Substitutions in a minibinder against Marinobacter ribosome modulation factor

The target is ribosome modulation factor from Marinobacter, possibly a single domain of that protein. Its site combines a helical surface of aromatic, aliphatic and acidic side chains with loops that include both ends of the chain.

Target sequence: MGVSETEYIEGAVTFQEGYAAGVKGADAGDNPYPEGFWLAESWMLGWQEGDLERKARDEPIMTFPA

Starting minibinder, 94 residues: DPDAGLSPEEKEAKERNRMNGLHFKAFAADFMMEGAKERFERRVRELRELARENPGEDMDAMVEAQIAKDRRKYEATIAEIKAELASIEAQIAQ

The two are predicted to dock like this:
């Protein structure tokens, strides 16, 4: 049992919306979908990836011992 | 039993939600692996540029140590994502 084309498109768009929010530093709680719904998970996965990208851009190039 | 009392329609919707979640976790895993690769490769390029602009045996050693650390982190991340993806694919195929 696979996803319909419409559901696939919805999930991909939702992932990208979450990604954009994560890159901008929006709160994870800005997720517009109810917990447990698969689109909430798609948004959160995108947000997490965007948050990782944002943090990687801010990461110091090296860490020095104190 | 958390499904007790659900109508046939509610059970079908719950299963469709679960399956859609699995398919999108698999989609996300591929995206996440590409993202991790791109971030790691960018780090390596930046570190090697730093070593070129600051020549010295101590700098070279520090840069190579950082690249090795970043590579281990990247490889661990990929291994974790691949394990999750295999679990997701097994659940979809069931």
């Amino acid at each position: 049992m696979g996803v319909s084309e419409t559901e696939y498109i919805e999930g991909a768009v939702t992932f990208q919306e979450g990604y954009a929010a994560g890159v901008k530093g929006a709160d994870a709680g800005d997720n517009p979908y109810p917990e447990g719904f698969w689109l909430a998970e798609s948004w959160m996965l995108g947000w997490q990836e965007g948050d990782l990208e944002r943090k990687a851009r801010d990461e110091p190039i090296m860490t020095f011992p104190a | 039993d958390p499904d007790a009392g659900l109508s046939p329609e509610e059970k079908e919707a719950k299963e469709r939600n679960r399956m859609n979640g699995l398919h999108f976790k698999a989609f996300a895993a591929d995206f996440m692996m590409e993202g991790a690769k791109e971030r790691f490769e960018r780090r390596v390029r930046e570190l090697r540029e730093l070593a070129r602009e600051n020549p010295g045996e101590d700098m070279d050693a520090m840069v190579e140590a950082q690249i090795a650390k970043d590579r281990r982190k990247y490889e661990a991340t990929i291994a974790e994502i691949k394990a999750e993806l295999a679990s997701i694919e097994a659940q979809i195929a069931q």

Every structure here is predicted, and every statement about binding is inferred from those predictions without measurement.

Target residues are marked as such, and all others belong to the binder. The binder's first helix supplies most of the starting interface. At one end, Arg16, Asn17 and Asn20 make polar contacts around target Glu7 and Trp38. In the middle, Phe24, Phe27, Ala28 and Phe31 cover a patch that includes target Tyr8, Phe15 and Leu45. Farther along, Arg39 and Arg42 pair with target glutamates, while Arg43, Glu46, Leu47 and part of the second helix meet the loop around target Ile61 and Met62. Each design is compared with the baseline, the best design so far, which is initially the starting sequence.

1. Together, N17V, G21L and R43W are expected to hurt binding greatly. Val17 loses the hydrogen bonds that Asn17 makes to the backbone of target Gly36 and Trp38, while Leu21 adds a contact with that tryptophan. Trp43 lies against target Ile61, Thr63 and Phe64 but gives up the arginine's hydrogen bonds to the backbone of target Pro60 and Ile61. The Arg16 salt bridge to target Glu7 also disappears. The added nonpolar contact probably cannot replace polar anchors at both ends, although no single substitution can be blamed.

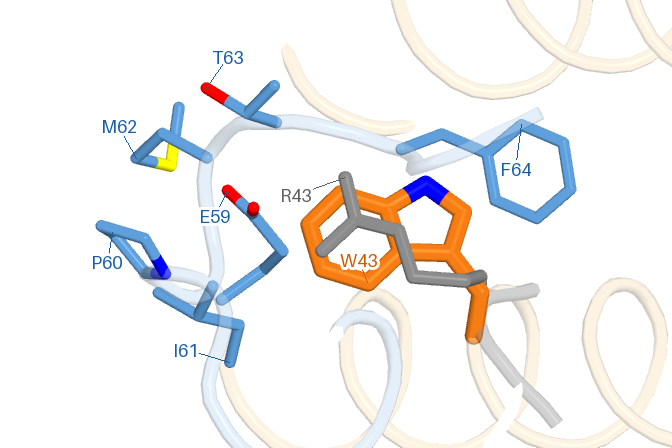
R43W beside target residues Glu59 to Phe64, with the old side chain gray, the new one orange and the target's residues blue. Each close-up shows one of several predicted models, with close polar atoms joined by dashes; a bond that most other predictions lack is treated as absent in the text.

2. F31W is expected to make little difference. Phe31 contacts target Phe15, Tyr19 and Glu49, whereas the larger tryptophan contacts target Ala12 and Phe15, and neighboring Met32 picks up the glutamate. This looks like an even exchange, and Phe31 stays.

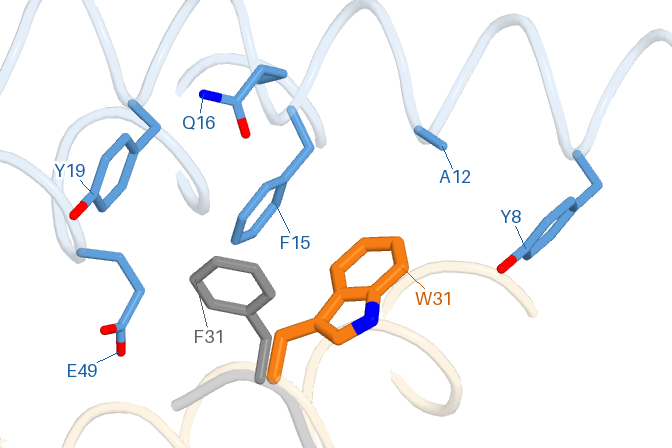
F31W among target Tyr8, Ala12, Phe15, Gln16, Tyr19 and Glu49.

3. With A28V, predicted binding is about the same. Ala28 fits against target Phe15 and Leu45. The branched valine keeps only the former, and Phe31 loses target Tyr19. The extra bulk appears tolerable but unproductive, and it is not adopted.

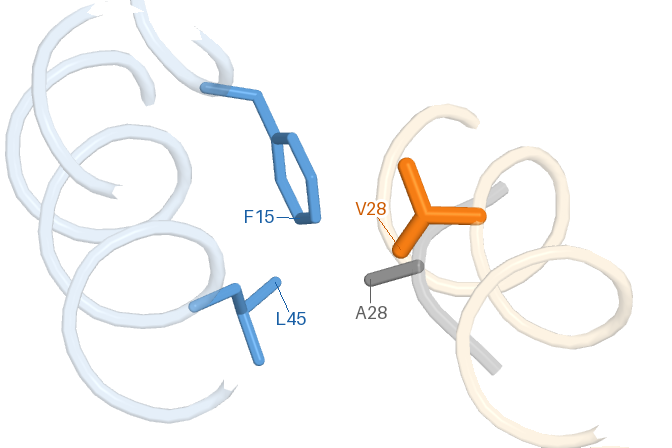
A28V with target Phe15 and Leu45.

4. The combination of N20P, H23V and F24Y is expected to hurt. Pro20 loses the hydrogen bond to target Glu7, Val23 loses the one to the backbone of target Met1, and Arg16 no longer forms its salt bridge. Tyr24 gains a hydrogen bond to the backbone of target Tyr8 but leaves target Ala12. The lost polar contacts may be responsible, as may proline's tendency to disrupt a helix, but the effects cannot be separated.

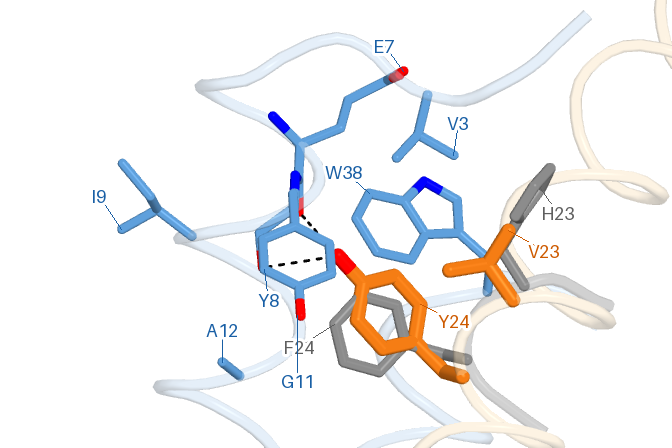
F24Y and H23V near target Val3, Glu7, Tyr8, Gly11, Ala12 and Trp38.

5. A design carrying R16K, A28Q and L50I is expected neither to help nor to hurt. Lys16 preserves the salt bridge to target Glu7 and adds a hydrogen bond to the backbone of target Gly2. Gln28 keeps target Phe15 but loses target Leu45. Ile50 rests on target Ile61 and Met62, which Leu50 only grazes, while the binder's Met62 parts from the target's Met62. Gains and losses may offset each other, and the baseline stands.

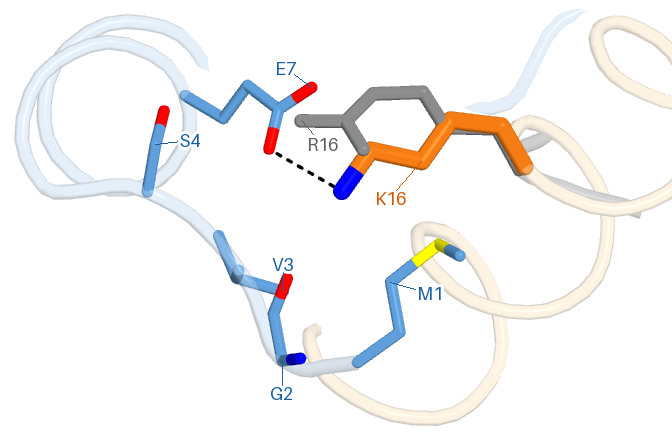
R16K with target Met1, Gly2, Val3, Ser4 and Glu7.

6. On its own, R16K leaves expected binding essentially unchanged. Lysine again pairs with target Glu7 and bonds to the backbone of target Gly2, here also touching target Met1. Either positive side chain seems adequate beside the glutamate, and Arg16 is retained.

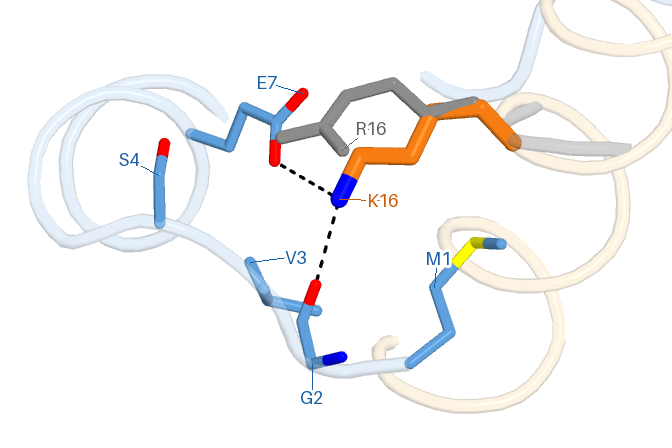
R16K beside target Glu7 and the target segment from Met1 to Ser4.

7. E46L, D58E and I81L are jointly expected to help. Leu46 contacts target Ile61, as Glu46 does, but offers that nonpolar side chain a hydrocarbon partner in place of a charged one. Positions 58 and 81, in the second helix, have no consistent target contact before or after. Elsewhere, Met32 gains contact with target Glu49. A better hydrophobic match at position 46 is a plausible cause, though the other substitutions could act through the binder's fold. All three enter the new baseline.

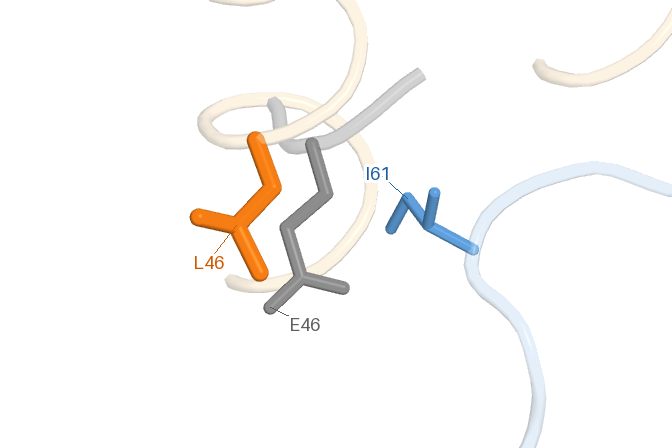
E46L next to target Ile61.

8. M32Q has no appreciable expected effect. Met32 lies against target Leu45 and Glu49, and the more polar glutamine scarcely reaches either. These contacts therefore seem to contribute little, although the baseline keeps methionine.

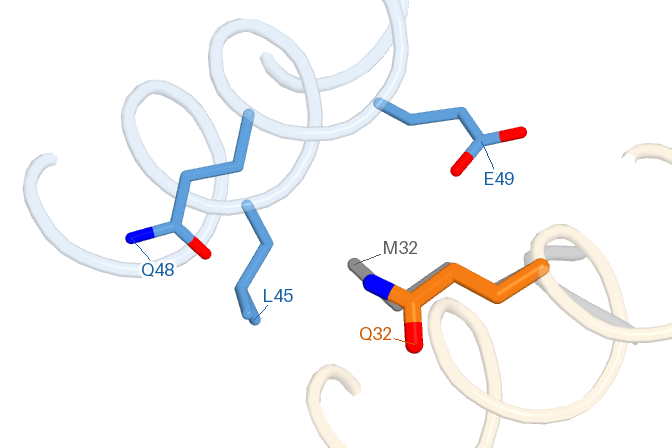
M32Q with target Leu45, Gln48 and Glu49.

9. R16K, now made in the updated baseline, is again expected to be neutral. The salt bridge to target Glu7 persists, and the hydrogen bond to the backbone of target Gly2 returns. A bond to a potentially mobile chain end may be worth little, and the substitution is not kept.

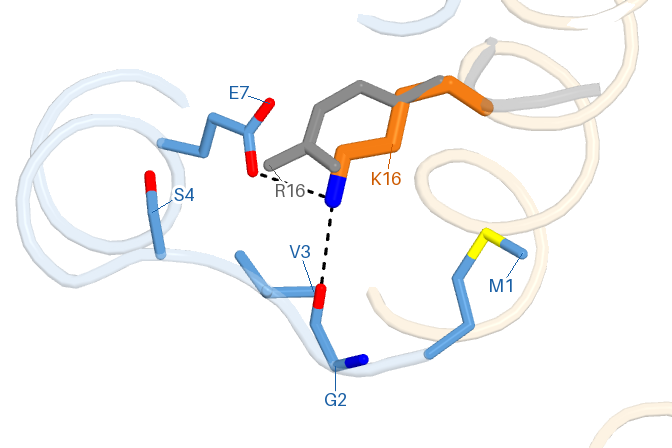
R16K near target Met1, Gly2, Val3, Ser4 and Glu7.

10. With M32R, neither help nor harm is expected. Arg32 trades methionine's contact with target Leu45 for a hydrogen bond to target Gln48 and a salt bridge to target Glu49. The contact between the two chains' Met62 residues is lost. Surface charge pairs compete with water, which may explain why this one brings no advantage. The baseline is unchanged.

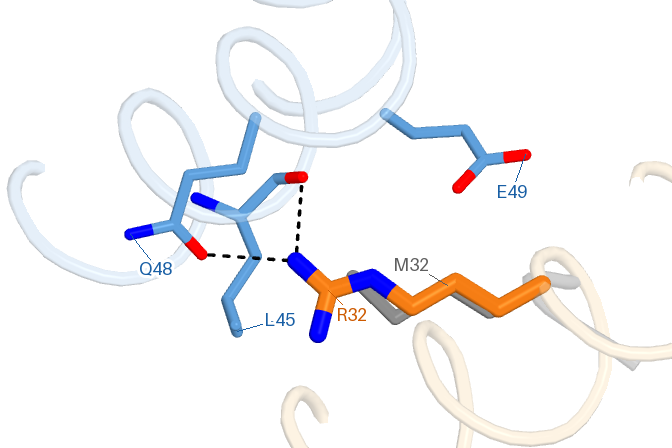
M32R beside target Leu45, Gln48 and Glu49.

11. G35I, L47Y and V63S together are expected to hurt substantially. Ile35 reaches target Phe15 and Tyr19 from a position that previously had no side chain. Nearby, Phe27 loses target Ala12 and Phe15, and Phe24 shifts from target Tyr8 to target Ala12, Phe15 and Ser42. Tyr47 keeps target Ile61 but loses target Met62, which position 63 only brushes in either form. Crowding of the aromatic center and a poorer fit against the loop are both possible causes.

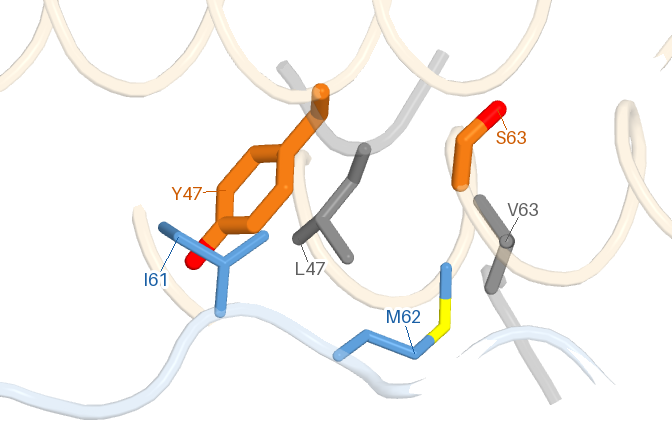
L47Y and V63S with target Ile61 and Met62.

12. Combining R16K, H23D and L47F is also expected to hurt a great deal. Lys16 makes its usual contacts, and Asp23 bonds to the backbone of target Gly2 and Val3, residues that His23 simply rests against. Phe47 loses target Met62, Arg43 leaves target Ile61 for a salt bridge with target Glu59, and Phe27 loses target Ala12. Because R16K alone is neutral, suspicion falls on the other two substitutions. Both designs with a ring at position 47 lose the same methionine contact, though neither isolates that change.

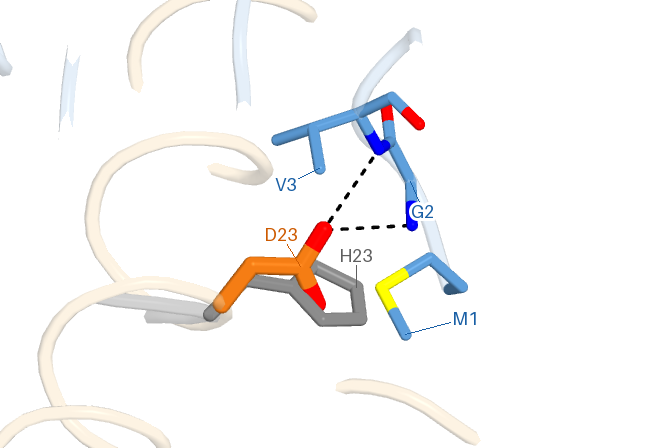
H23D beside target Met1, Gly2 and Val3.

13. For R16L, N17D and L46F, the expected harm to binding is large. Leu16 touches target Met1 but cannot form the salt bridge to target Glu7. Asp17 lacks asparagine's amide donor and loses the hydrogen bonds to the backbone of target Gly36 and Trp38. Phe46 stays on target Ile61, while Phe24 moves off target Tyr8. As in design 1, the contacts of Arg16 and Asn17 vanish together, suggesting that this polar cluster matters.

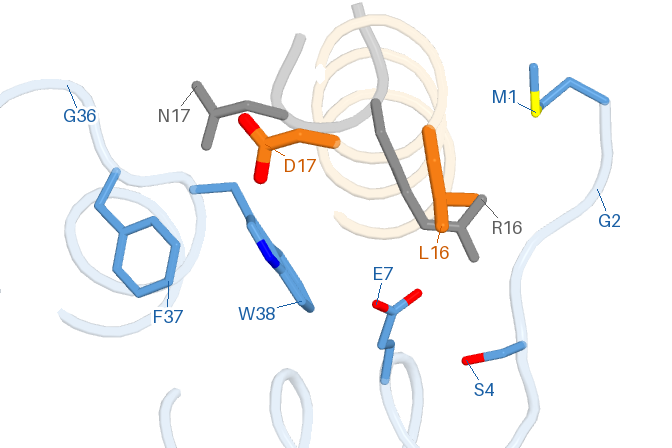
N17D and R16L near target Met1, Glu7, Gly36, Phe37 and Trp38.

14. L47M is expected to leave binding much as it is. Like leucine, methionine contacts both target Ile61 and Met62. A flexible nonpolar chain apparently preserves a fit that the designs with rings here lose. Leu47 remains in the baseline.

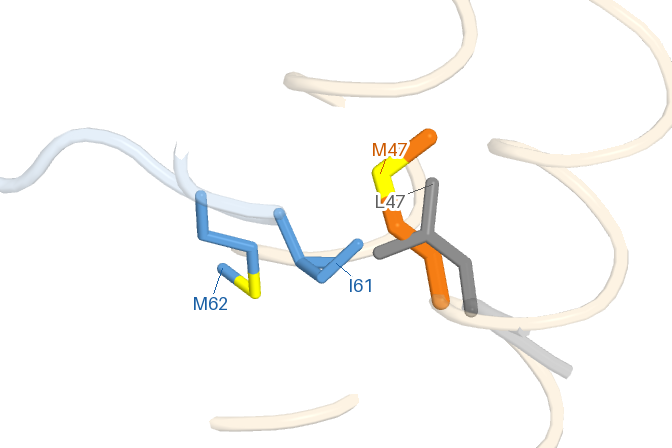
L47M with target Ile61 and Met62.

15. Little change is expected from G21R. Gly21 hardly meets target Trp38 and Glu41, whereas arginine lies along the tryptophan and forms a salt bridge with the glutamate. The added contacts do not explain the flat result, and the substitution is not carried forward.

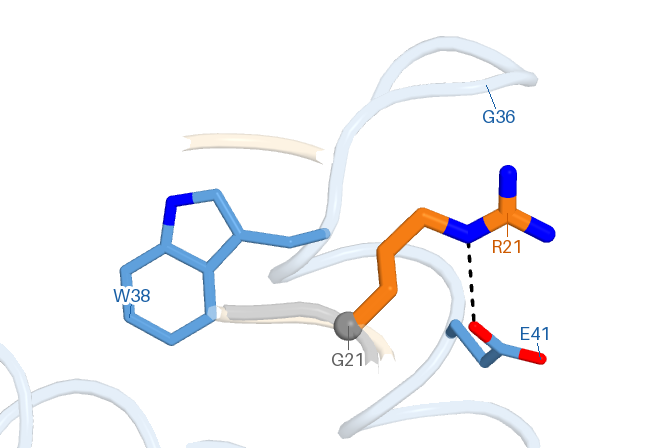
G21R beside target Gly36, Trp38 and Glu41.

16. F24M is expected to help. Met24 retains the phenylalanine's contacts with target Tyr8, Gly11 and Trp38 and also reaches target Ser42. An unbranched, flexible side chain may follow the surface between the target's aromatic residues more closely than a rigid ring can. As the only substitution, it accounts for the predicted gain, and it joins the baseline.

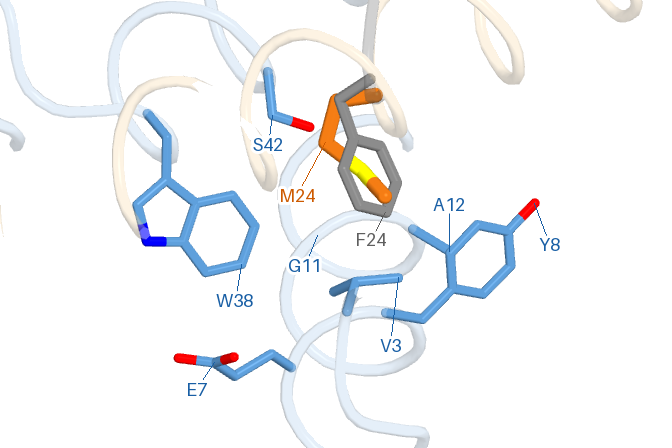
F24M among target Val3, Glu7, Tyr8, Gly11, Ala12, Trp38 and Ser42.

17. K25L is not expected to help or hurt noticeably. Lys25 pairs with target Glu41 in the starting design, but in this baseline it only skims target Glu41 and Leu45. Leucine settles against both, perhaps too peripherally to matter, and is not adopted.

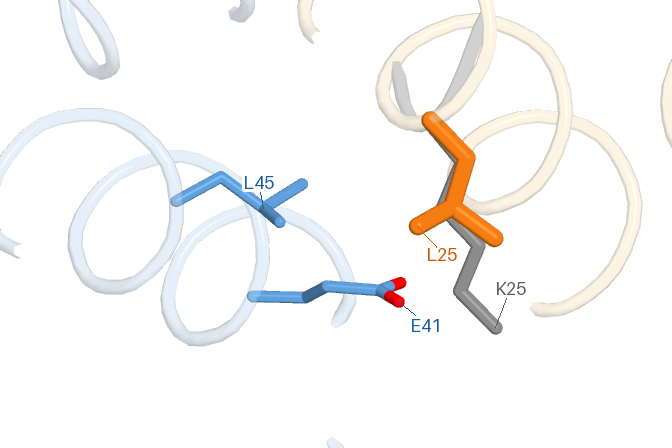
K25L with target Glu41 and Leu45.

18. K25M likewise leaves predicted binding about level. Met25 makes fuller contact with target Glu41 than lysine does. Elsewhere, Lys69 gains a hydrogen bond to target Thr63, and Arg16 loses its salt bridge to target Glu7. Position 25 appears permissive, and that salt bridge may be dispensable when the neighboring polar contacts survive. Lys25 is kept.

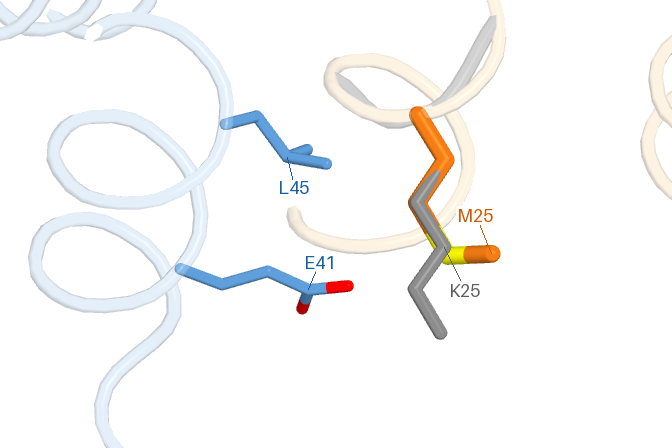
K25M beside target Glu41 and Leu45.

The best design overall is design 16, which carries F24M, E46L, D58E and I81L. It is predicted to bind far better than the starting design, and its interface is modelled with confidence.

Final sequence: DPDAGLSPEEKEAKERNRMNGLHMKAFAADFMMEGAKERFERRVRLLRELARENPGEEMDAMVEAQIAKDRRKYEATIAELKAELASIEAQIAQ

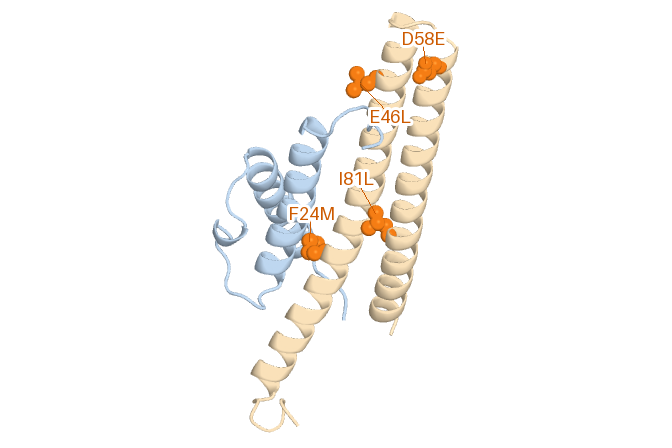
The final complex, with the target pale blue, the binder pale orange and the side chains changed by F24M, E46L, D58E and I81L shown as orange spheres.

Against this target, the predictions favor a helix with a nonpolar center flanked by polar anchors. At one end, they favor asparagine at position 17 for the backbone of target Gly36 and Trp38, with Asn20 and either arginine or lysine at position 16 facing target Glu7. In the center, methionine is preferred to phenylalanine at position 24, while Phe27, Ala28 and an aromatic residue at position 31 cover target Phe15. Arg39 and Arg42, which are never varied, complement the acidic patch of target Glu49 and Glu53. At the far end, the favored arrangement has Arg43 bonding to the target backbone, Leu46 on target Ile61, and leucine or methionine at position 47 spanning target Ile61 and Met62. The binder's Met62 and Gln66 support that loop from the second helix.

Extra contacts from positions 21, 25 and 32 bring no predicted gain. The changes to avoid, all seen only in combinations, are removing the hydrogen bond donors at positions 17 and 43, placing proline at position 20 or aspartate at position 23, adding bulk at Gly35, and putting an aromatic ring at position 47.